# Side-chain substitutions at a nanobody interface with an AAA domain protein

The target is an AAA domain-containing protein from *Thermanaeromonas toyohensis*, possibly one domain of it: MPARGAGHPAPQELVKIGISGTFGVGKSVLARLLGEELRLPVIGGAAASVAVRLGVKDVGEFVRDKSLAREFLIHVLSEQVAAENACPDGFVSDGTALDCLACWLACGLNGSELGRTYRARCLSRRYDVVLYVPLSQNSRERQEEFASDFQKFRFRVDQALRMVLFRFKLVESIVVEGSAREGVALTGTVARVIEAVRKVRRT

The starting binder is a nanobody: QVQLQESGGGLVQAGGSLRLSCVASGRLSSETMLVWFRQAPGKERKFVAAIHRERTLYAESVKGRFTISRDNAKNTVHLQMNSLKPEDTAVYYCHSLDMDDFDQYWGKGTQVTVSS

The two are predicted to dock like this:
């Protein structure tokens, strides 16, 4: 297939948007809305697909089973990368390679040769805009504190993701913080991402 | 190899101040991120504040009250804690994350107790 127009791709078609957040923060809702508003393909679901394939019913299992966590995360990253590479002209991703790195750190898997290679692979992925959806303080899970392994893991991943995003306040990415909570928070989040996309397209 | 040692913890009345210090033994790279975490009894270790180069990040519960700072000449990070509340009672841990290779090191912690 020939290159798009004499080597000049349309600016709005080259936007790569990653929605980052721990489990259960509403990334899928935001991905669908942004995909519709920006007319971009929506990718994601690698974590759910791999979980089914490996028989993982609850990611809280990773609190106790590092070997399962490692296998899960290697497969998720491979599927995430493949999905991103299949959409070279832009996308909205429900989940990012930065989420994978956050999970790796939350499981305590860093500090090995494999861990360093995994980090390098995650950090090689580029997004023009990263929408970060933090763990909500109004979540029922926070009211129960750390009652279950799922909630502990969910919280650990959110903390790790904050560190990853802070360190890699990405020279080449605009980072937007937002919420999937219905109403003004959701509408405001979508608007802020659209504005970030406009900034990327002007440069 | 990096070793971290916290100091400056203690007992203080609500509304008071404490200054925590963490000294690193061993070389820290320019890409090392220094972080304070805290852990209350029976709870998970929680992020408090981070510094990388000149940039800072704070947990919402401490913004405006706590200030993280770094003295590169002394390989030291500080946490100035003002307007302390009983909810700030915890063991405070110093944490280093080398952002080039993601090696992590933890201090042993220092107790901060804020009485009513």
């Amino acid at each position: 297939m020939p290159a798009r127009g004499a080597g000049h791709p349309a600016p709005q078609e080259l936007v790569k948007i990653g929605i980052s957040g721990t489990f259960g923060v509403g990334k899928s809702v935001l991905a669908r809305l942004l995909g519709e508003e920006l007319r971009l393909p929506v990718i994601g679901g690698a974590a759910a697909s791999v979980a089914v394939r490996l028989g993982v019913k609850d990611v809280g299992e990773f609190v106790r089973d590092k070997s399962l966590a490692r296998e899960f995360l290697i497969h998720v990253l491979s599927e995430q990368v493949a999905a991103e590479n299949a959409c070279p002209d832009g996308f909205v991703s429900d989940g990012t390679a930065l989420d994978c790195l956050a999970c790796w750190l939350a499981c305590g898997l860093n500090g090995s040769e494999l861990g360093r290679t995994y980090r390098a692979r995650c950090l090689s992925r580029r997004y023009d805009v990263v929408l970060y959806v933090p763990l909500s303080q109004n979540s029922r899970e926070r009211q129960e504190e750390f009652a279950s392994d799922f909630q502990k893991f969910r919280f650990r991943v959110d903390q790790a993701l904050r560190m990853v995003l802070f360190r890699f306040k990405l020279v080449e990415s605009i980072v937007v913080e937002g919420s999937a909570r219905e109403g003004v928070a959701l509408t405001g989040t979508v608007a802020r991402v659209i504005e970030a996309v406009r900034k990327v397209r002007r440069t | 190899q990096v070793q971290l040692q916290e100091s400056g913890g203690g007992l203080v009345q609500a509304g008071g101040s404490l200054r925590l210090s963490c000294v690193a033994s061993g070389r820290l790279s320019s890409e090392t991120m220094l972080v304070w975490f805290r852990q209350a009894p029976g709870k998970e270790r929680k992020f408090v504040a981070a510094i990388h180069r000149e940039r800072t990040l704070y947990a919402e519960s401490v913004k405006g009250r706590f200030t993280i700072s770094r003295d590169n000449a002394k390989n030291t990070v500080h946490l100035q804690m003002n307007s302390l509340k009983p909810e700030d009672t915890a063991v405070y841990y110093c944490h280093s994350l080398d952002m080039d290779d993601f090696d992590q090191y933890w201090g042993k912690g220092t107790q901060v107790t804020v009485s009513s």

Residues are numbered sequentially along each chain, not by an antibody scheme. The site is largely helical and combines hydrophobic target residues (L101, L105, M163, F166, F168) with basic ones (R119, R156, R162, R167, K169). The nanobody meets it with all three CDRs and framework residues 44 to 47. All structures and outcomes here are model predictions, untested by experiment. Each candidate is built on, and compared with, the best design so far, called the incumbent.

## The loops around target residues 166 to 169

The first candidate combines R55G in CDR2 with D103L in CDR3. Binder R55 lies against target F166 and the like-charged K169 and hydrogen-bonds to the F166 backbone, while D103 only grazes target G111. The candidate scores far below the starting design and has no reliable pose. Lost arginine contacts, a looser loop or an exposed leucine could each contribute.

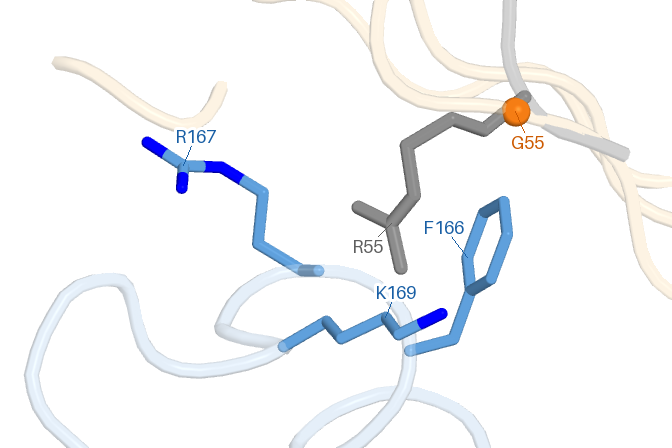
R55G overlaid on the starting pose near target F166, R167 and K169, with the old side chain gray, the new one orange and target residues blue. Here and below, any dashes link polar atoms that lie close in one sampled model; only those that persist from model to model count as bonds in the text.

Next come E31D in CDR1 and M99F in CDR3. Binder E31 forms a salt bridge with target R167, and M99 rests on R167 and F168. This pair is expected to be a much stronger binder and becomes the incumbent. D31 keeps the bridge, while F99 keeps both packing partners and gains a backbone hydrogen bond to target R119. Binder L97 and Q104 now reach target L105, although binder H52 leaves F166. The ring may seat CDR3 better, but the two substitutions share the credit.

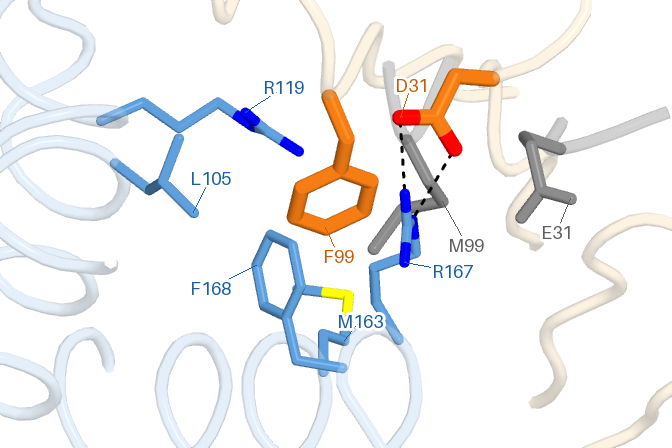
M99F and E31D with target L105, R119, M163, R167 and F168.

## CDR3 and its partners in CDR2

F99W enlarges the ring that sits on target R167 and F168. By the score it is far inferior, and no dependable pose emerges. The indole may be hard to accommodate in this background, though there are no contacts to confirm this.

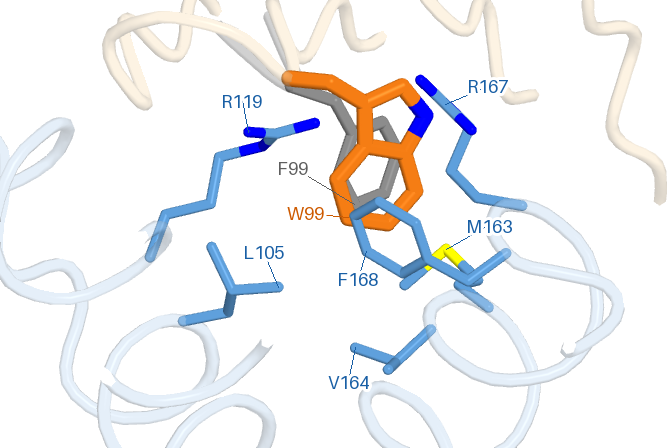
F99W overlaid on the incumbent's pose, with target L105, M163, V164, R167 and F168.

L97G, D100N and F102Y then alter CDR3 together. Binder L97 touches target L105, D100 skims R116 and R119, and F102 nestles among target L101, W104, L105, G115 and R119. The candidate falls far below the incumbent in score, with its placement uncertain. It removes a hydrophobic contact, neutralizes an acid near two arginines and adds a hydroxyl to a mostly nonpolar patch, and these effects cannot be separated.

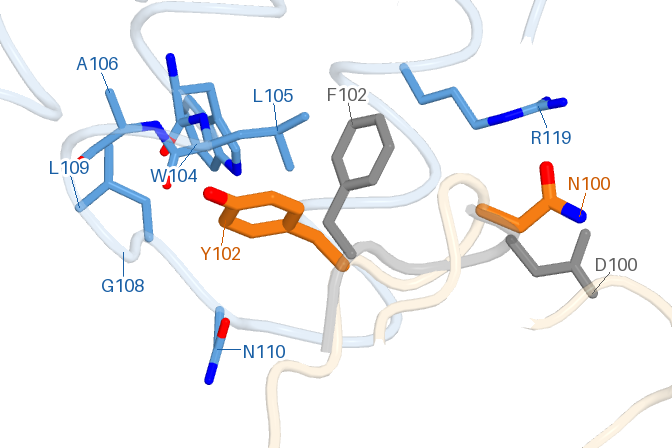
F102Y and D100N overlaid on the incumbent's pose, near target W104, L105, N110 and R119.

F99W returns, accompanied by E54D and L57D in CDR2. Binder E54 has no lasting target contact, L57 leans on target F166, and F99 lies on R167 and F168. The combination scores above the incumbent and replaces it. D57 still touches F166 and adds a salt bridge to target R162, which binder F47 now also contacts. W99 retains the phenylalanine's interactions and extends to target L105, M163 and V164, while D54 remains free. Since F99W alone fared badly, its value depends on the CDR2 changes, most plausibly because the new bridge anchors a pose that fits the indole.

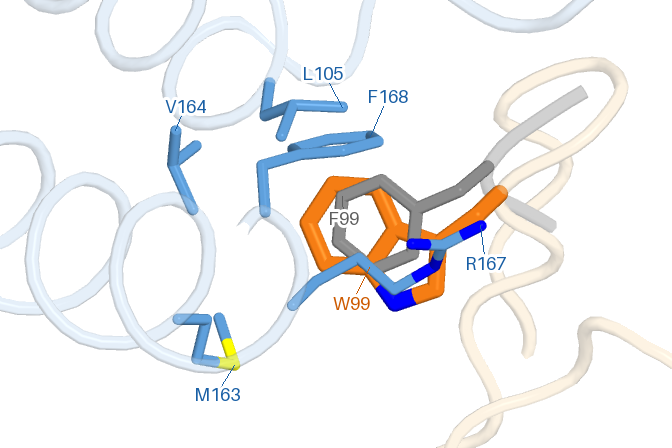
F99W with target L105, M163, V164, R167 and F168.

The following candidate carries W99Q, F102Y and D103E. Binder W99 spans the hydrophobic patch just described, F102 lies by target L101, W104 and L105, and D103 hydrogen-bonds to the target G111 backbone. A much weaker binder is expected, and the model settles on no pose. Glutamine would cover less of the patch than tryptophan, but any of the three substitutions may be responsible.

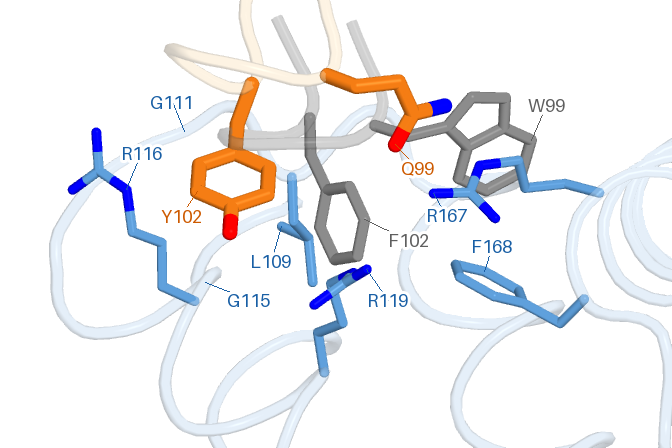
F102Y and W99Q overlaid on the incumbent's pose, near target G115, R119, R167 and F168.

F102Y is then made alone, adding only a hydroxyl to the ring beside target L101, W104, L105, G115 and R119. It scores far below the incumbent. Tyrosine keeps these neighbors and adds target N110 and G111, while binder A50 and H52 gain contacts around target F166 and R167. The contacts therefore do not explain the loss, although the hydroxyl may crowd the pocket or be costly to bury.

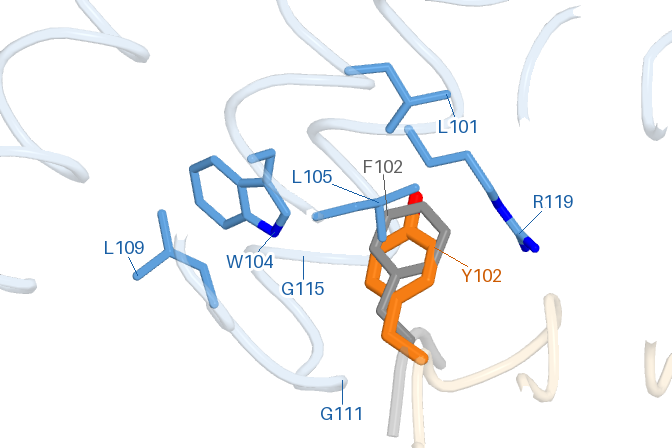
F102Y with target L101, W104, L105, G111, G115 and R119.

## The F166 and R167 surface

R55L, T56I and L97I place aliphatic side chains at three positions. Binder R55 packs against target F166 and bonds to its backbone, whereas T56 and L97 only brush target F166 and L105, respectively. The result is far inferior by the score and cannot be placed with confidence. Extra hydrophobicity in CDR2 or β-branching at 97 might be unfavorable, but neither is isolated.

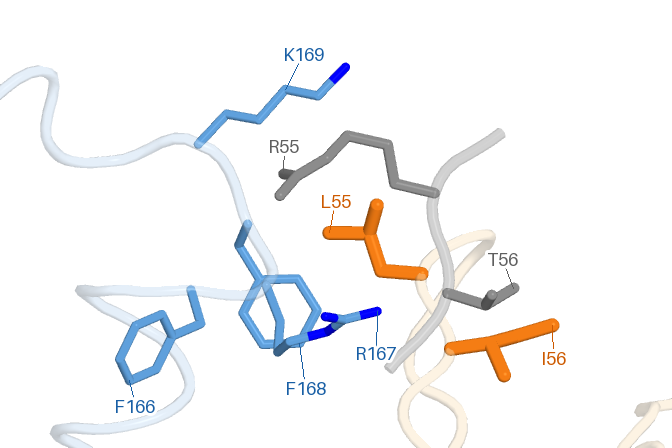
R55L and T56I with target F166, R167, F168 and K169.

D31S takes the charge from the CDR1 residue paired with target R167. The candidate is expected to be a far weaker binder. S31 makes no stable contact, and new hydrogen bonds from binder H52 to target R167 and from binder Q104 to target N110 do not compensate. The salt bridge, which both glutamate and aspartate can form, appears important.

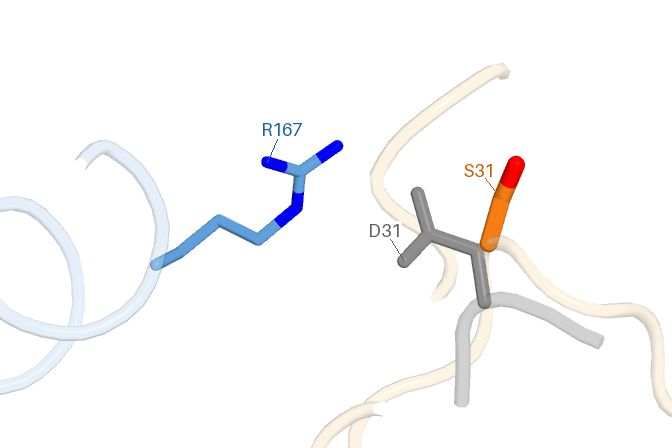
D31S beside target R167.

## The pockets under CDR3 and their CDR2 flank

F102W puts a larger ring where phenylalanine meets target L101, W104, L105, G115 and R119. Its score lies far below the incumbent's. The indole loses target W104 and G115 and touches G111 and R116 instead, suggesting that it is too bulky to sit in the same place.

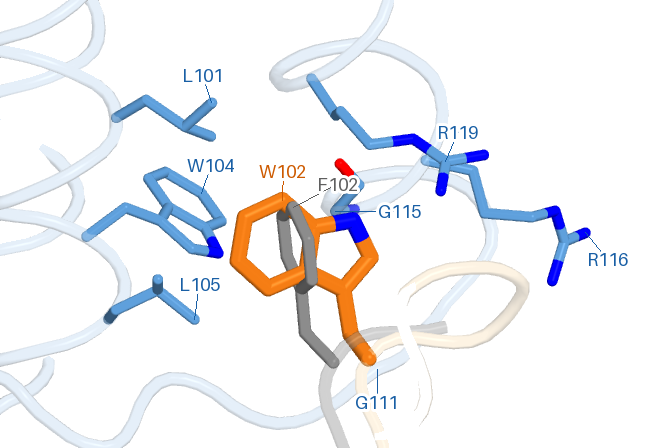
F102W with target L101, W104, L105, G111, G115, R116 and R119.

T56V exchanges a hydroxyl for a methyl on a binder residue at the edge of target F166. The score is essentially unchanged, and the incumbent stays. Valine makes the same marginal contact, so polarity here probably matters little.

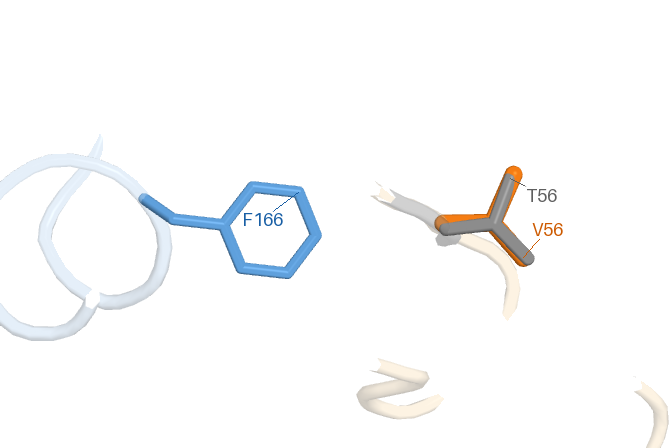
T56V beside target F166.

S30D, D57R and W99I involve all three CDRs. Binder S30 has no steady partner, D57 pairs with target R162, and W99 covers target L105, M163, V164, R167 and F168. The candidate is far inferior by the score, without a credible pose. R57 would face a like charge and isoleucine would fill less of the patch, either of which could account for the loss.

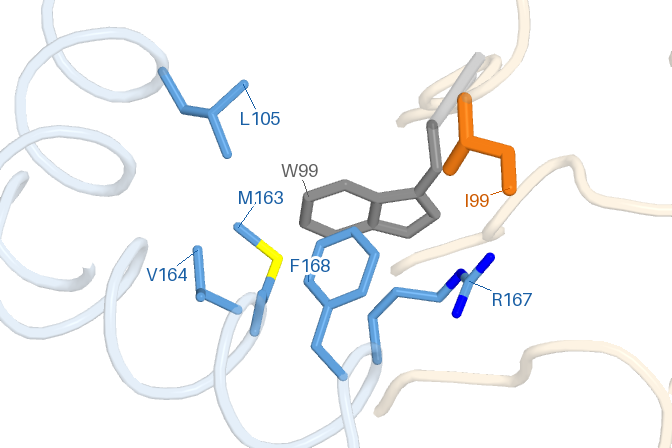
W99I overlaid on the incumbent's pose, with target L105, M163, V164, R167 and F168.

F102L sets a smaller, aliphatic side chain among target L101, W104, L105, G115 and R119. It is expected to be a stronger binder and becomes the incumbent. Leucine keeps all five neighbors. Binder D101 trades a backbone hydrogen bond with target G111 for packing against S112 and R116, and binder D103 now touches target N110. Together with the tyrosine and tryptophan results, this suggests a tight pocket that prefers a compact nonpolar group.

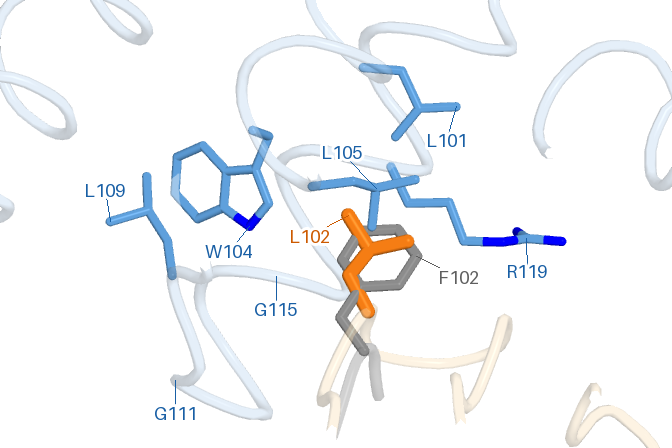
F102L with target L101, W104, L105, G115 and R119.

W99D replaces the indole lying on target L105, M163, V164, R167 and F168 with a short acid. It scores far below the incumbent and yields no trustworthy pose. Despite the nearby arginines, this position seems to need hydrophobic surface more than negative charge.

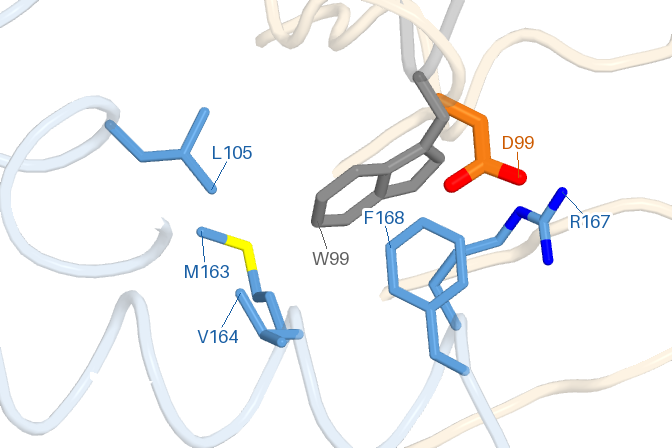
W99D overlaid on the incumbent's pose, with target L105, M163, V164, R167 and F168.

## The rim near S112 and R116

R55S is paired with D101G. Binder R55 contacts target F166 and K169, and D101 rests against target S112 and R116. The candidate scores level with the incumbent, which is retained. S55 still touches F166 but loses both the backbone hydrogen bond and the like-charge approach to K169, which may offset each other. G101 only skirts the target, and binder K43 picks up target E145. Arginine at 55 is thus apparently dispensable, so its removal alone may not explain the earlier losses with R55G and R55L.

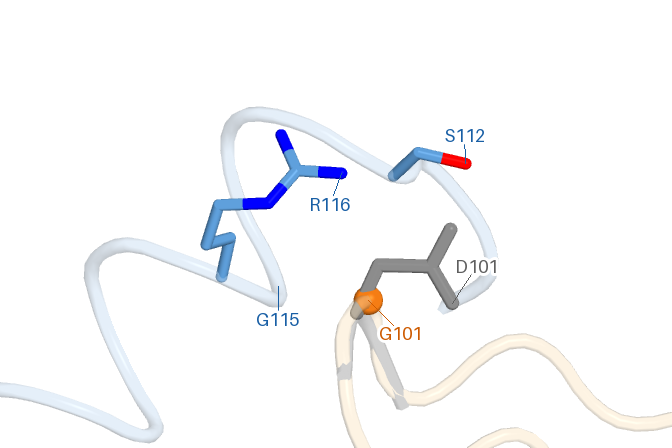
D101G with target S112, G115 and R116.

D101G is also combined with Y105F, which removes the hydroxyl from a binder residue in slight contact with target N110; D101 again starts against target S112 and R116. The score hardly moves, and neither substitution is kept. G101 and F105 make only glancing contacts, and binder D103 loses a hydrogen bond to the target S112 backbone. This rim appears fairly tolerant.

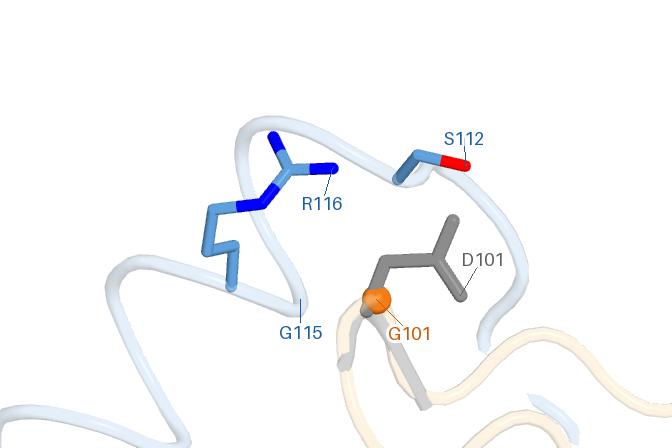
D101G beside target S112, G115 and R116.

## What the target asks of a binder

The best design carries E31D, E54D, L57D, M99W and F102L. It has a confidently predicted interface and is expected to be a much stronger binder than the starting nanobody.

Its sequence is: QVQLQESGGGLVQAGGSLRLSCVASGRLSSDTMLVWFRQAPGKERKFVAAIHRDRTDYAESVKGRFTISRDNAKNTVHLQMNSLKPEDTAVYYCHSLDWDDLDQYWGKGTQVTVSS

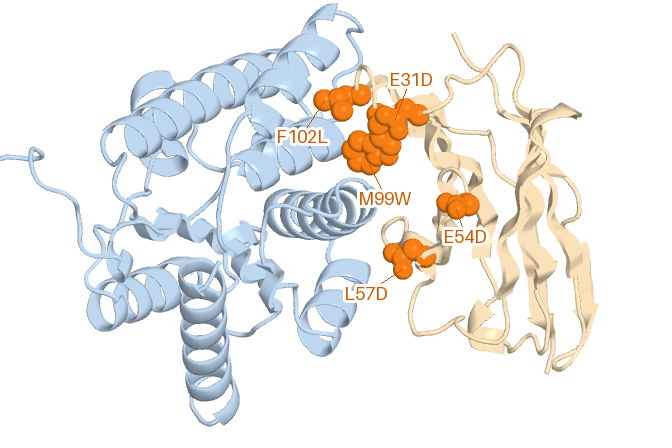
The final complex, with the target pale blue, the binder pale orange and side chains that differ from the start as orange spheres.

The predictions favor two hydrophobic anchors in CDR3. Binder position 99 suits a large aromatic over target R167 and F168, with tryptophan favored only alongside the CDR2 aspartates. Position 102 suits a compact nonpolar residue, leucine ahead of phenylalanine, against target L101, W104 and L105. Acids are favored opposite the target's arginines, at binder 31 for R167 and, less directly established, at 57 for R162. The unvaried framework completes the modelled interface, with binder E44 and K46 pairing with target R156 and E144, and the backbones of R45 and F47 bonding to target Q159.

Binder positions 55, 56, 101 and 105 accept some substitutions without gain. The predictions argue against tyrosine or tryptophan at 102, a small or polar residue at 99, loss of the acid at 31 and, tentatively, a positive charge at 57.